# Designing a nanobody against ribosomal protein L19

How can a protein grip a surface where charged and greasy side chains lie side by side? This site, on 50S ribosomal protein L19 from a candidate-phylum bacterium, is mostly strands bearing lysines, arginines and glutamates among aromatic and aliphatic residues. A binder must cover the nonpolar parts while compensating polar groups for the water they lose.

All structures and binding outcomes here come from computation, and none has been measured.

Target sequence: MEEFTPGDKVKVSYKIKEEGKERTQPFEGILIAQKGAGISKTITVRKIGALGIGVERIFPLSSPNLEKIEVVKKGQARRAKLYHLRQGK

Starting nanobody: QVQLVESGGGLVQPGGSLRLSCAASGFTSSIDQMGWYRQAPGKQRELVARFIDEDNTDYADSVKGRFTISGDNAKNTVYLQMNSLKPEDTAVYYCNAADYDFGIPVRQTNYWGQGTQVTVSS

Predicted complex (target, then binder):
Amino acid sequence: MEEFTPGDKVKVSYKIKEEGKERTQPFEGILIAQKGAGISKTITVRKIGALGIGVERIFPLSSPNLEKIEVVKKGQARRAKLYHLRQGK
Amino acid sequence: QVQLVESGGGLVQPGGSLRLSCAASGFTSSIDQMGWYRQAPGKQRELVARFIDEDNTDYADSVKGRFTISGDNAKNTVYLQMNSLKPEDTAVYYCNAADYDFGIPVRQTNYWGQGTQVTVSS
């Protein structure tokens, strides 16, 4: 049921390999864009990293390494993309 | 091209505290997470603490409750506060930064500092 829209805070859980073992890597931030359709659909999520700098990543929704996307907090989006978050205030 | 410089290591008595710093420079906007690893003589390097984002941190079981990883937005710096130090914490501590491409396949680039020695000895 995890319906999400730009402006929501989401947690993307992504499978990675570390020292030959699988580990779930979270990326938790604001969904700022959705692009494409079907197997080409992607989302862009922006977080503030440990250094206080904005980090944006693109996640293919059809990736076999994508485990889940959770909506952590619903937001209000006035536009499909929230580019003002990139200004780093 | 990310550069990491550790500082804050030294000699301390058991039960003491140290605060390690890792200053990052270069293209730091590509860094997904920061972390601290340590390597004792004759041992493999092991995770100590991982700071993925403000809501997601991990610690090795051996340091939970004693060590805290944190960041300073103003200084491009990550810290490891080490309290209640024990002789088994003696190691070279390395700062790590990781850059992920979450495509197909997943790609990971790691950056490492040169390390700072921590010695816990009575």
């Amino acid at each position: 049921m995890e319906e999400f829209t730009p402006g929501d805070k989401v947690k993307v859980s992504y499978k990675i390999k570390e020292e030959g073992k699988e580990r779930t890597q979270p990326f938790e931030g604001i969904l700022i864009a959705q692009k494409g359709a079907g197997i080409s659909k992607t989302i862009t999520v922006r977080k503030i990293g440990a250094l206080g700098i904005g980090v944006e990543r693109i996640f293919p929704l059809s990736s076999p390494n994508l485990e889940k996307i959770e909506v952590v907090k619903k937001g209000q989006a006035r536009r499909a993309k929230l580019y003002h978050l990139r200004q780093g205030k | 091209q990310v550069q990491l410089v550790e500082s804050g290591g030294g000699l301390v008595q058991p039960g003491g505290s140290l605060r390690l710093s890792c200053a990052a420079s270069g293209f730091t906007s590509s860094i997904d997470q920061m972390g601290w690893y340590r390597q004792a003589p004759g041992k493999q390097r092991e995770l100590v603490a991982r700071f993925i984002d403000e809501d997601n941190t991990d610690y090795a079981d051996s340091v939970k409750g004693r060590f805290t990883i944190s960041g300073d937005n103003a200084k491009n710096t990550v810290y490891l506060q080490m309290n209640s130090l024990k002789p088994e914490d003696t190691a070279v501590y390395y700062c790590n930064a990781a850059d992920y491409d979450f495509g197909i396949p997943v790609r990971q680039t790691n950056y490492w500092g040169q390390g700072t020695q921590v010695t816990v000895s009575s």

Numbering is sequential along each chain and follows no antibody scheme. Mutations are always in the binder, and each mutant is built on and compared with the best design so far, initially the starting nanobody.

## 1. Q108R

Q108R leaves predicted binding essentially unchanged and is not kept. The CDR3 glutamine only grazes target K17, whereas arginine forms a salt bridge with target E18. It also approaches target R23, so repulsion may offset the attraction.

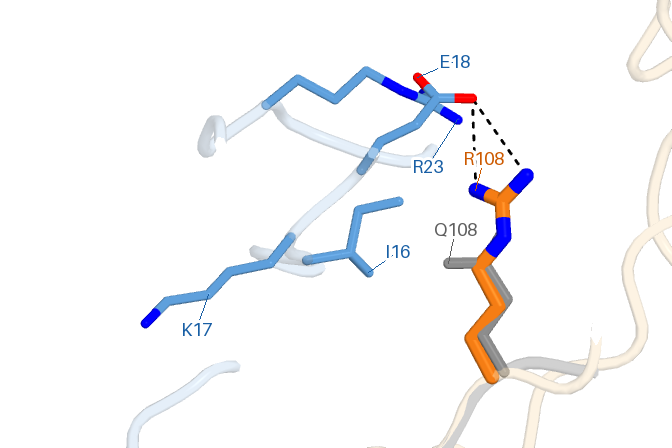
Q108R near target I16, K17, E18 and R23, with the old side chain gray, the new one orange and target residues blue. Each close-up shows one of several predicted models, with close polar atoms joined by dashes; the text goes by what most predictions agree on, which may be fewer bonds.

## 2. Q33F, Y100R and G103P

Together, Q33F, Y100R and G103P are strongly disfavored by the calculation. Originally, binder Q33 hydrogen-bonds to target Q25, Y100 rests against target I16 and Q25, and the G103 backbone bonds to target Y14. Phenylalanine lacks glutamine's polar groups and proline constrains the backbone, but the mutant has no reliable modelled pose, so the cause remains open.

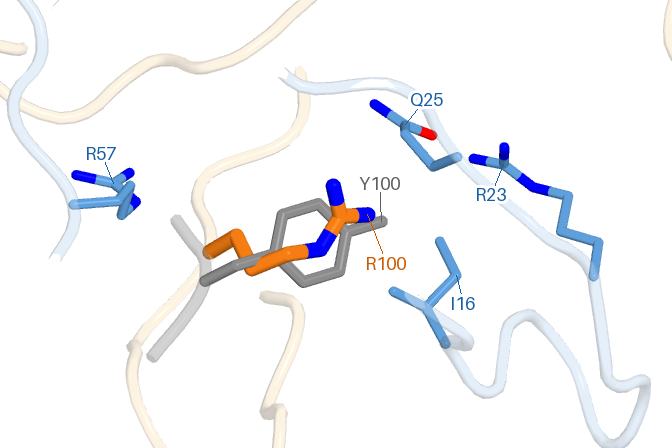
Y100R with target I16, R23, Q25 and R57.

## 3. T28L, F51Y and D55N

With T28L, F51Y and D55N, predicted affinity increases, and all three are carried forward. In CDR1, leucine keeps threonine's contact with target L51 and extends to I53, a good hydrophobic match. In CDR2, tyrosine lies against target A50 as phenylalanine did. Asparagine gives up aspartate's salt bridge with target K9 but replaces repulsion from target E28 with a hydrogen bond. Their separate contributions are unknown.

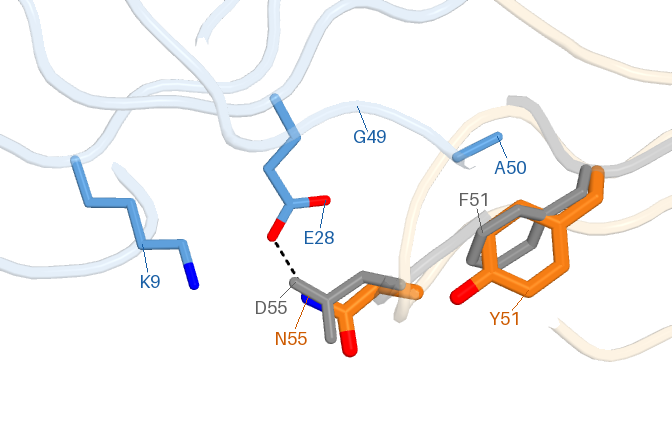
D55N and F51Y beside target K9, E28, G49 and A50.

## 4. S29A and F102R

The modelled interaction gets much weaker with S29A and F102R. Binder position 29 is marginal to the interface either way. F102, however, nestles among target Y14, Q25, F27, R57 and F59, while arginine only brushes R57 and I58. Losing the ring's packing is the likelier cause.

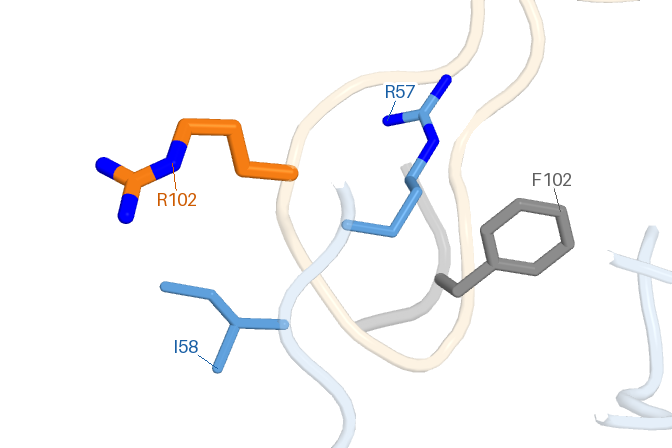
F102R near target R57 and I58, with the old binder laid onto the new pose.

## 5. Y100T and Q108R

Combining Y100T with Q108R improves predicted binding, and both are kept. Threonine preserves the backbone hydrogen bond to target R57 but sheds tyrosine's contacts with target I16, R23 and Q25. Binder R108 now touches I16 and hydrogen-bonds to Q25, besides pairing with target E18. Since Q108R alone was neutral in an earlier background, the smaller threonine may be making room for it.

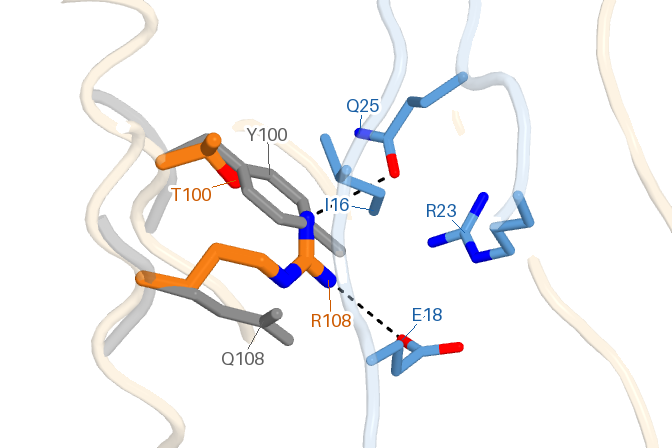
Y100T and Q108R with target I16, E18, R23 and Q25.

## 6. D32F

D32F is predicted to be highly deleterious. This CDR1 aspartate forms a salt bridge with target R57 and a backbone hydrogen bond to target K47. The mutant cannot be placed with confidence, plausibly because a bulky neutral ring neither fits the space nor balances the arginine.

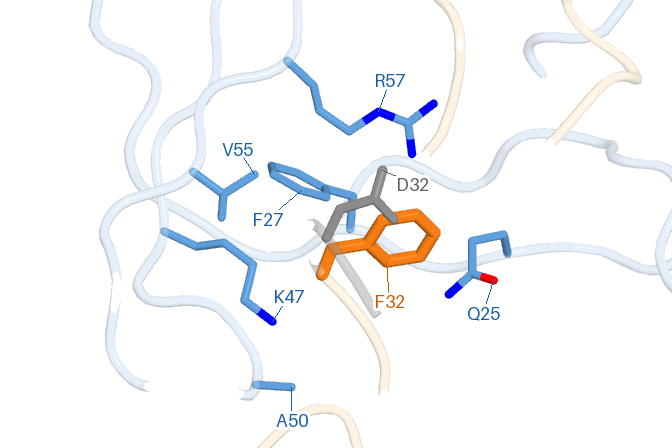
D32F amid target Q25, F27, K47, A50, V55 and R57.

## 7. R50W and I104H

Predicted affinity decreases sharply with R50W and I104H. Binder R50 pairs with target E18, and I104 lies against target P60 and S63. Tryptophan removes a complementary charge and histidine makes a nonpolar contact more polar. Either could matter, and the modelled complex is too uncertain to say which.

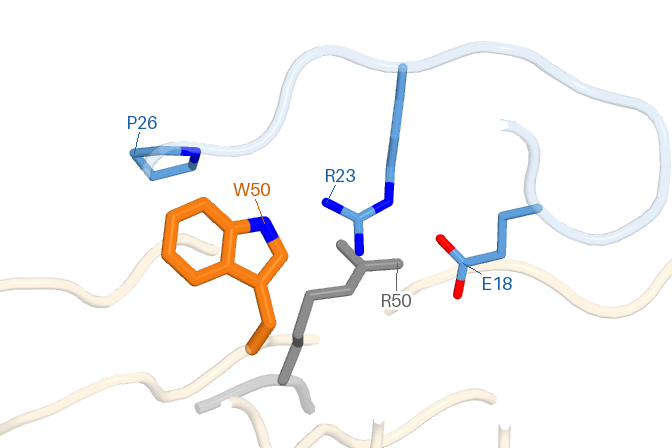
R50W near target E18, R23 and P26.

## 8. N55S and F102Y

The pair N55S and F102Y is predicted to be neutral and is not adopted. Serine loses asparagine's hydrogen bond to target E28. Tyrosine keeps the ring's contacts with target Y14, R57 and F59 and adds a hydrogen bond to target Q25, though binder R108 loses its own bond there. Gains and losses may cancel.

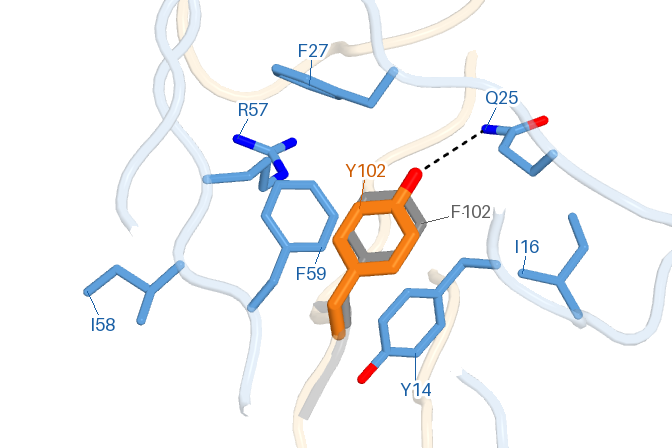
F102Y among target Y14, I16, Q25, F27, R57, I58 and F59.

## 9. L28D, D32E and R108L

The calculation heavily disfavors L28D, D32E and R108L together. Aspartate at binder position 28 abandons hydrophobic target L51 and I53. Glutamate still pairs with target R57 but loses the backbone bond to target K47. Leucine at 108 touches target I16 and E18 without arginine's polar bonds. Backbone bonds from binder S30 and T100 to R57 also disappear, so no single mutation can be blamed.

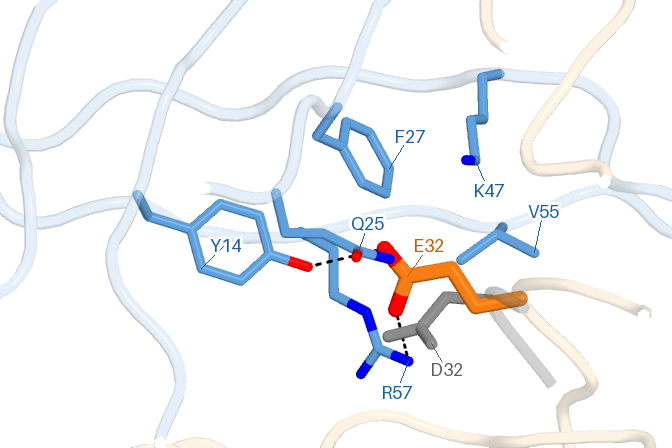
D32E with target Y14, Q25, F27, K47, V55 and R57.

## 10. F102L

F102L greatly reduces predicted binding. Leucine still touches target Y14 and F59, but loses the packing against target R57 and the backbone bond to Y14. Binder I104 and V106 lose contacts too. Because tyrosine was tolerated here, the position appears to need a flat aromatic ring, beyond simple hydrophobicity.

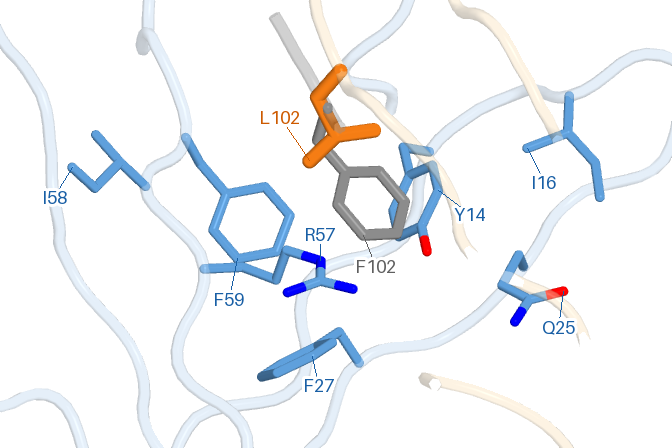
F102L among target Y14, I16, Q25, F27, R57, I58 and F59.

## 11. Y51T and D53Y

Y51T with D53Y makes the modelled interaction far weaker. Binder Y51 covers target A50, while D53 sits near the like-charged target E28. Removing that repulsion looks attractive, but shrinking one side chain and enlarging the other may distort CDR2. No trustworthy pose emerges to test this explanation.

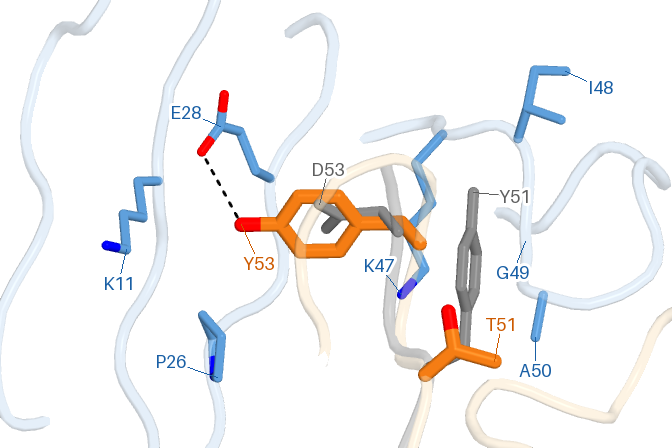
D53Y and Y51T near target K11, P26, E28, K47, I48, G49 and A50.

## 12. L28I, S30A and R108S

Predicted binding is reduced by L28I, S30A and R108S. Isoleucine retains the contacts with target L51 and I53, and alanine retains the backbone bond to target R57. Serine at 108 loses arginine's hold on target I16, E18 and Q25, making it the likeliest cause, although it is not tested alone.

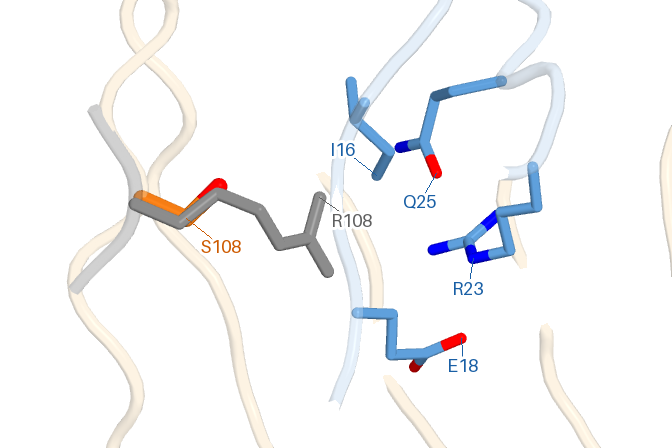
R108S with target I16, E18, R23 and Q25.

## 13. I52N

I52N is predicted to be beneficial and joins the best design so far. Asparagine keeps isoleucine's packing on target P26 and backbone bond to target K47, but no longer leans on target Q25. Binder D32 now hydrogen-bonds to Q25 and touches target F27, and binder F102 reaches target I16. The gain may be indirect, with the polar replacement letting other residues settle better.

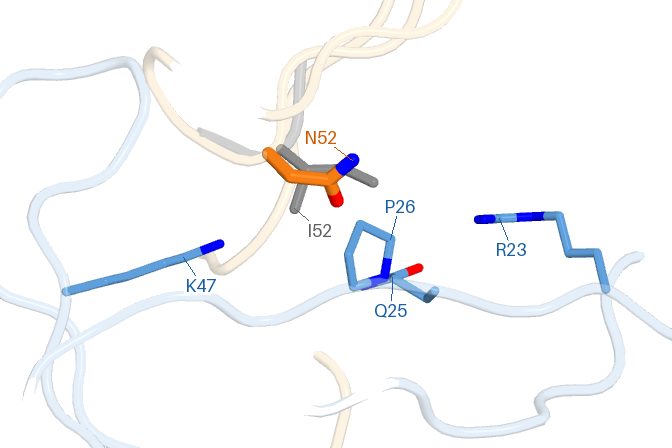
I52N beside target R23, Q25, P26 and K47.

## 14. R50S, Y51F and G103Y

With R50S, Y51F and G103Y, predicted affinity falls steeply. Serine loses the salt bridge to target E18, while phenylalanine preserves the contact with target A50. Tyrosine at 103 reaches target I58 and P60 but lacks glycine's backbone bond to target Y14. Positions 50 and 103 are therefore both suspects.

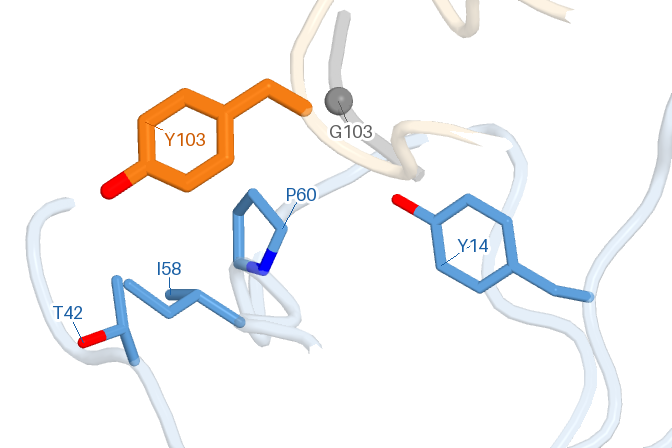
G103Y with target Y14, T42, I58 and P60.

## 15. D99N

After D99N, predicted binding is about the same, and the aspartate stays. Its salt bridge with target R57 becomes a hydrogen bond. The charge at this CDR3 position seems dispensable, perhaps because binder D32 also pairs with R57.

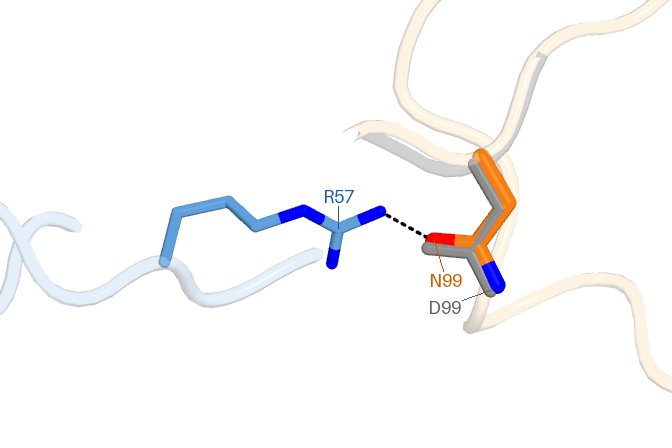
D99N beside target R57.

## 16. T100D

T100D is strongly disfavored by the calculation. Aspartate keeps the backbone bond to target R57 and gains a hydrogen bond to target Y14. However, binder F102 loses its backbone bond to Y14, and binder D32 loses contact with target Q25 and F27. A charge here may disrupt a network that uncharged threonine and tyrosine leave intact.

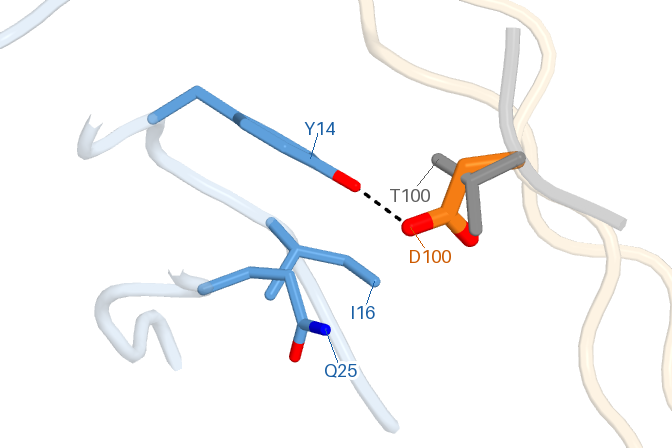
T100D near target Y14, I16 and Q25.

## What the predictions favor

The best design overall is mutant 13, carrying T28L, F51Y, I52N, D55N, Y100T and Q108R. Its modelled interface is confident, and its predicted binding is much improved over the start.

Final nanobody: QVQLVESGGGLVQPGGSLRLSCAASGFLSSIDQMGWYRQAPGKQRELVARYNDENNTDYADSVKGRFTISGDNAKNTVYLQMNSLKPEDTAVYYCNAADTDFGIPVRRTNYWGQGTQVTVSS

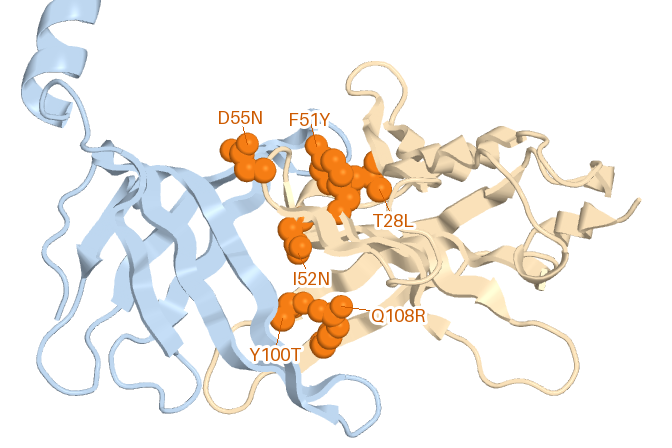
The final complex, with the target pale blue, the binder pale orange and side chains that differ from the start as orange spheres.

The single mutations give the clearest guidance. The predictions favor an aromatic ring at binder position 102, set among target Y14, R57 and F59, and aspartate at 32 facing R57. They prefer asparagine to isoleucine at 52, and accept either aspartate or asparagine at 99.

Combined mutations suggest, less firmly, an aliphatic binder residue at 28 for target L51 and I53, a ring at 51 over target A50, and a neutral hydrogen-bonding group at 55 for target E28. They also support arginines at 50 and 108 around target E18, with a small uncharged residue at 100 and glycine at 103.

Avoid replacing the ring at 102 with leucine, putting a ring at 32 or placing an acid at 100. Be wary of new contacts that cost backbone hydrogen bonds to target Y14, K47 or R57, since such losses repeatedly accompany weaker predicted binding.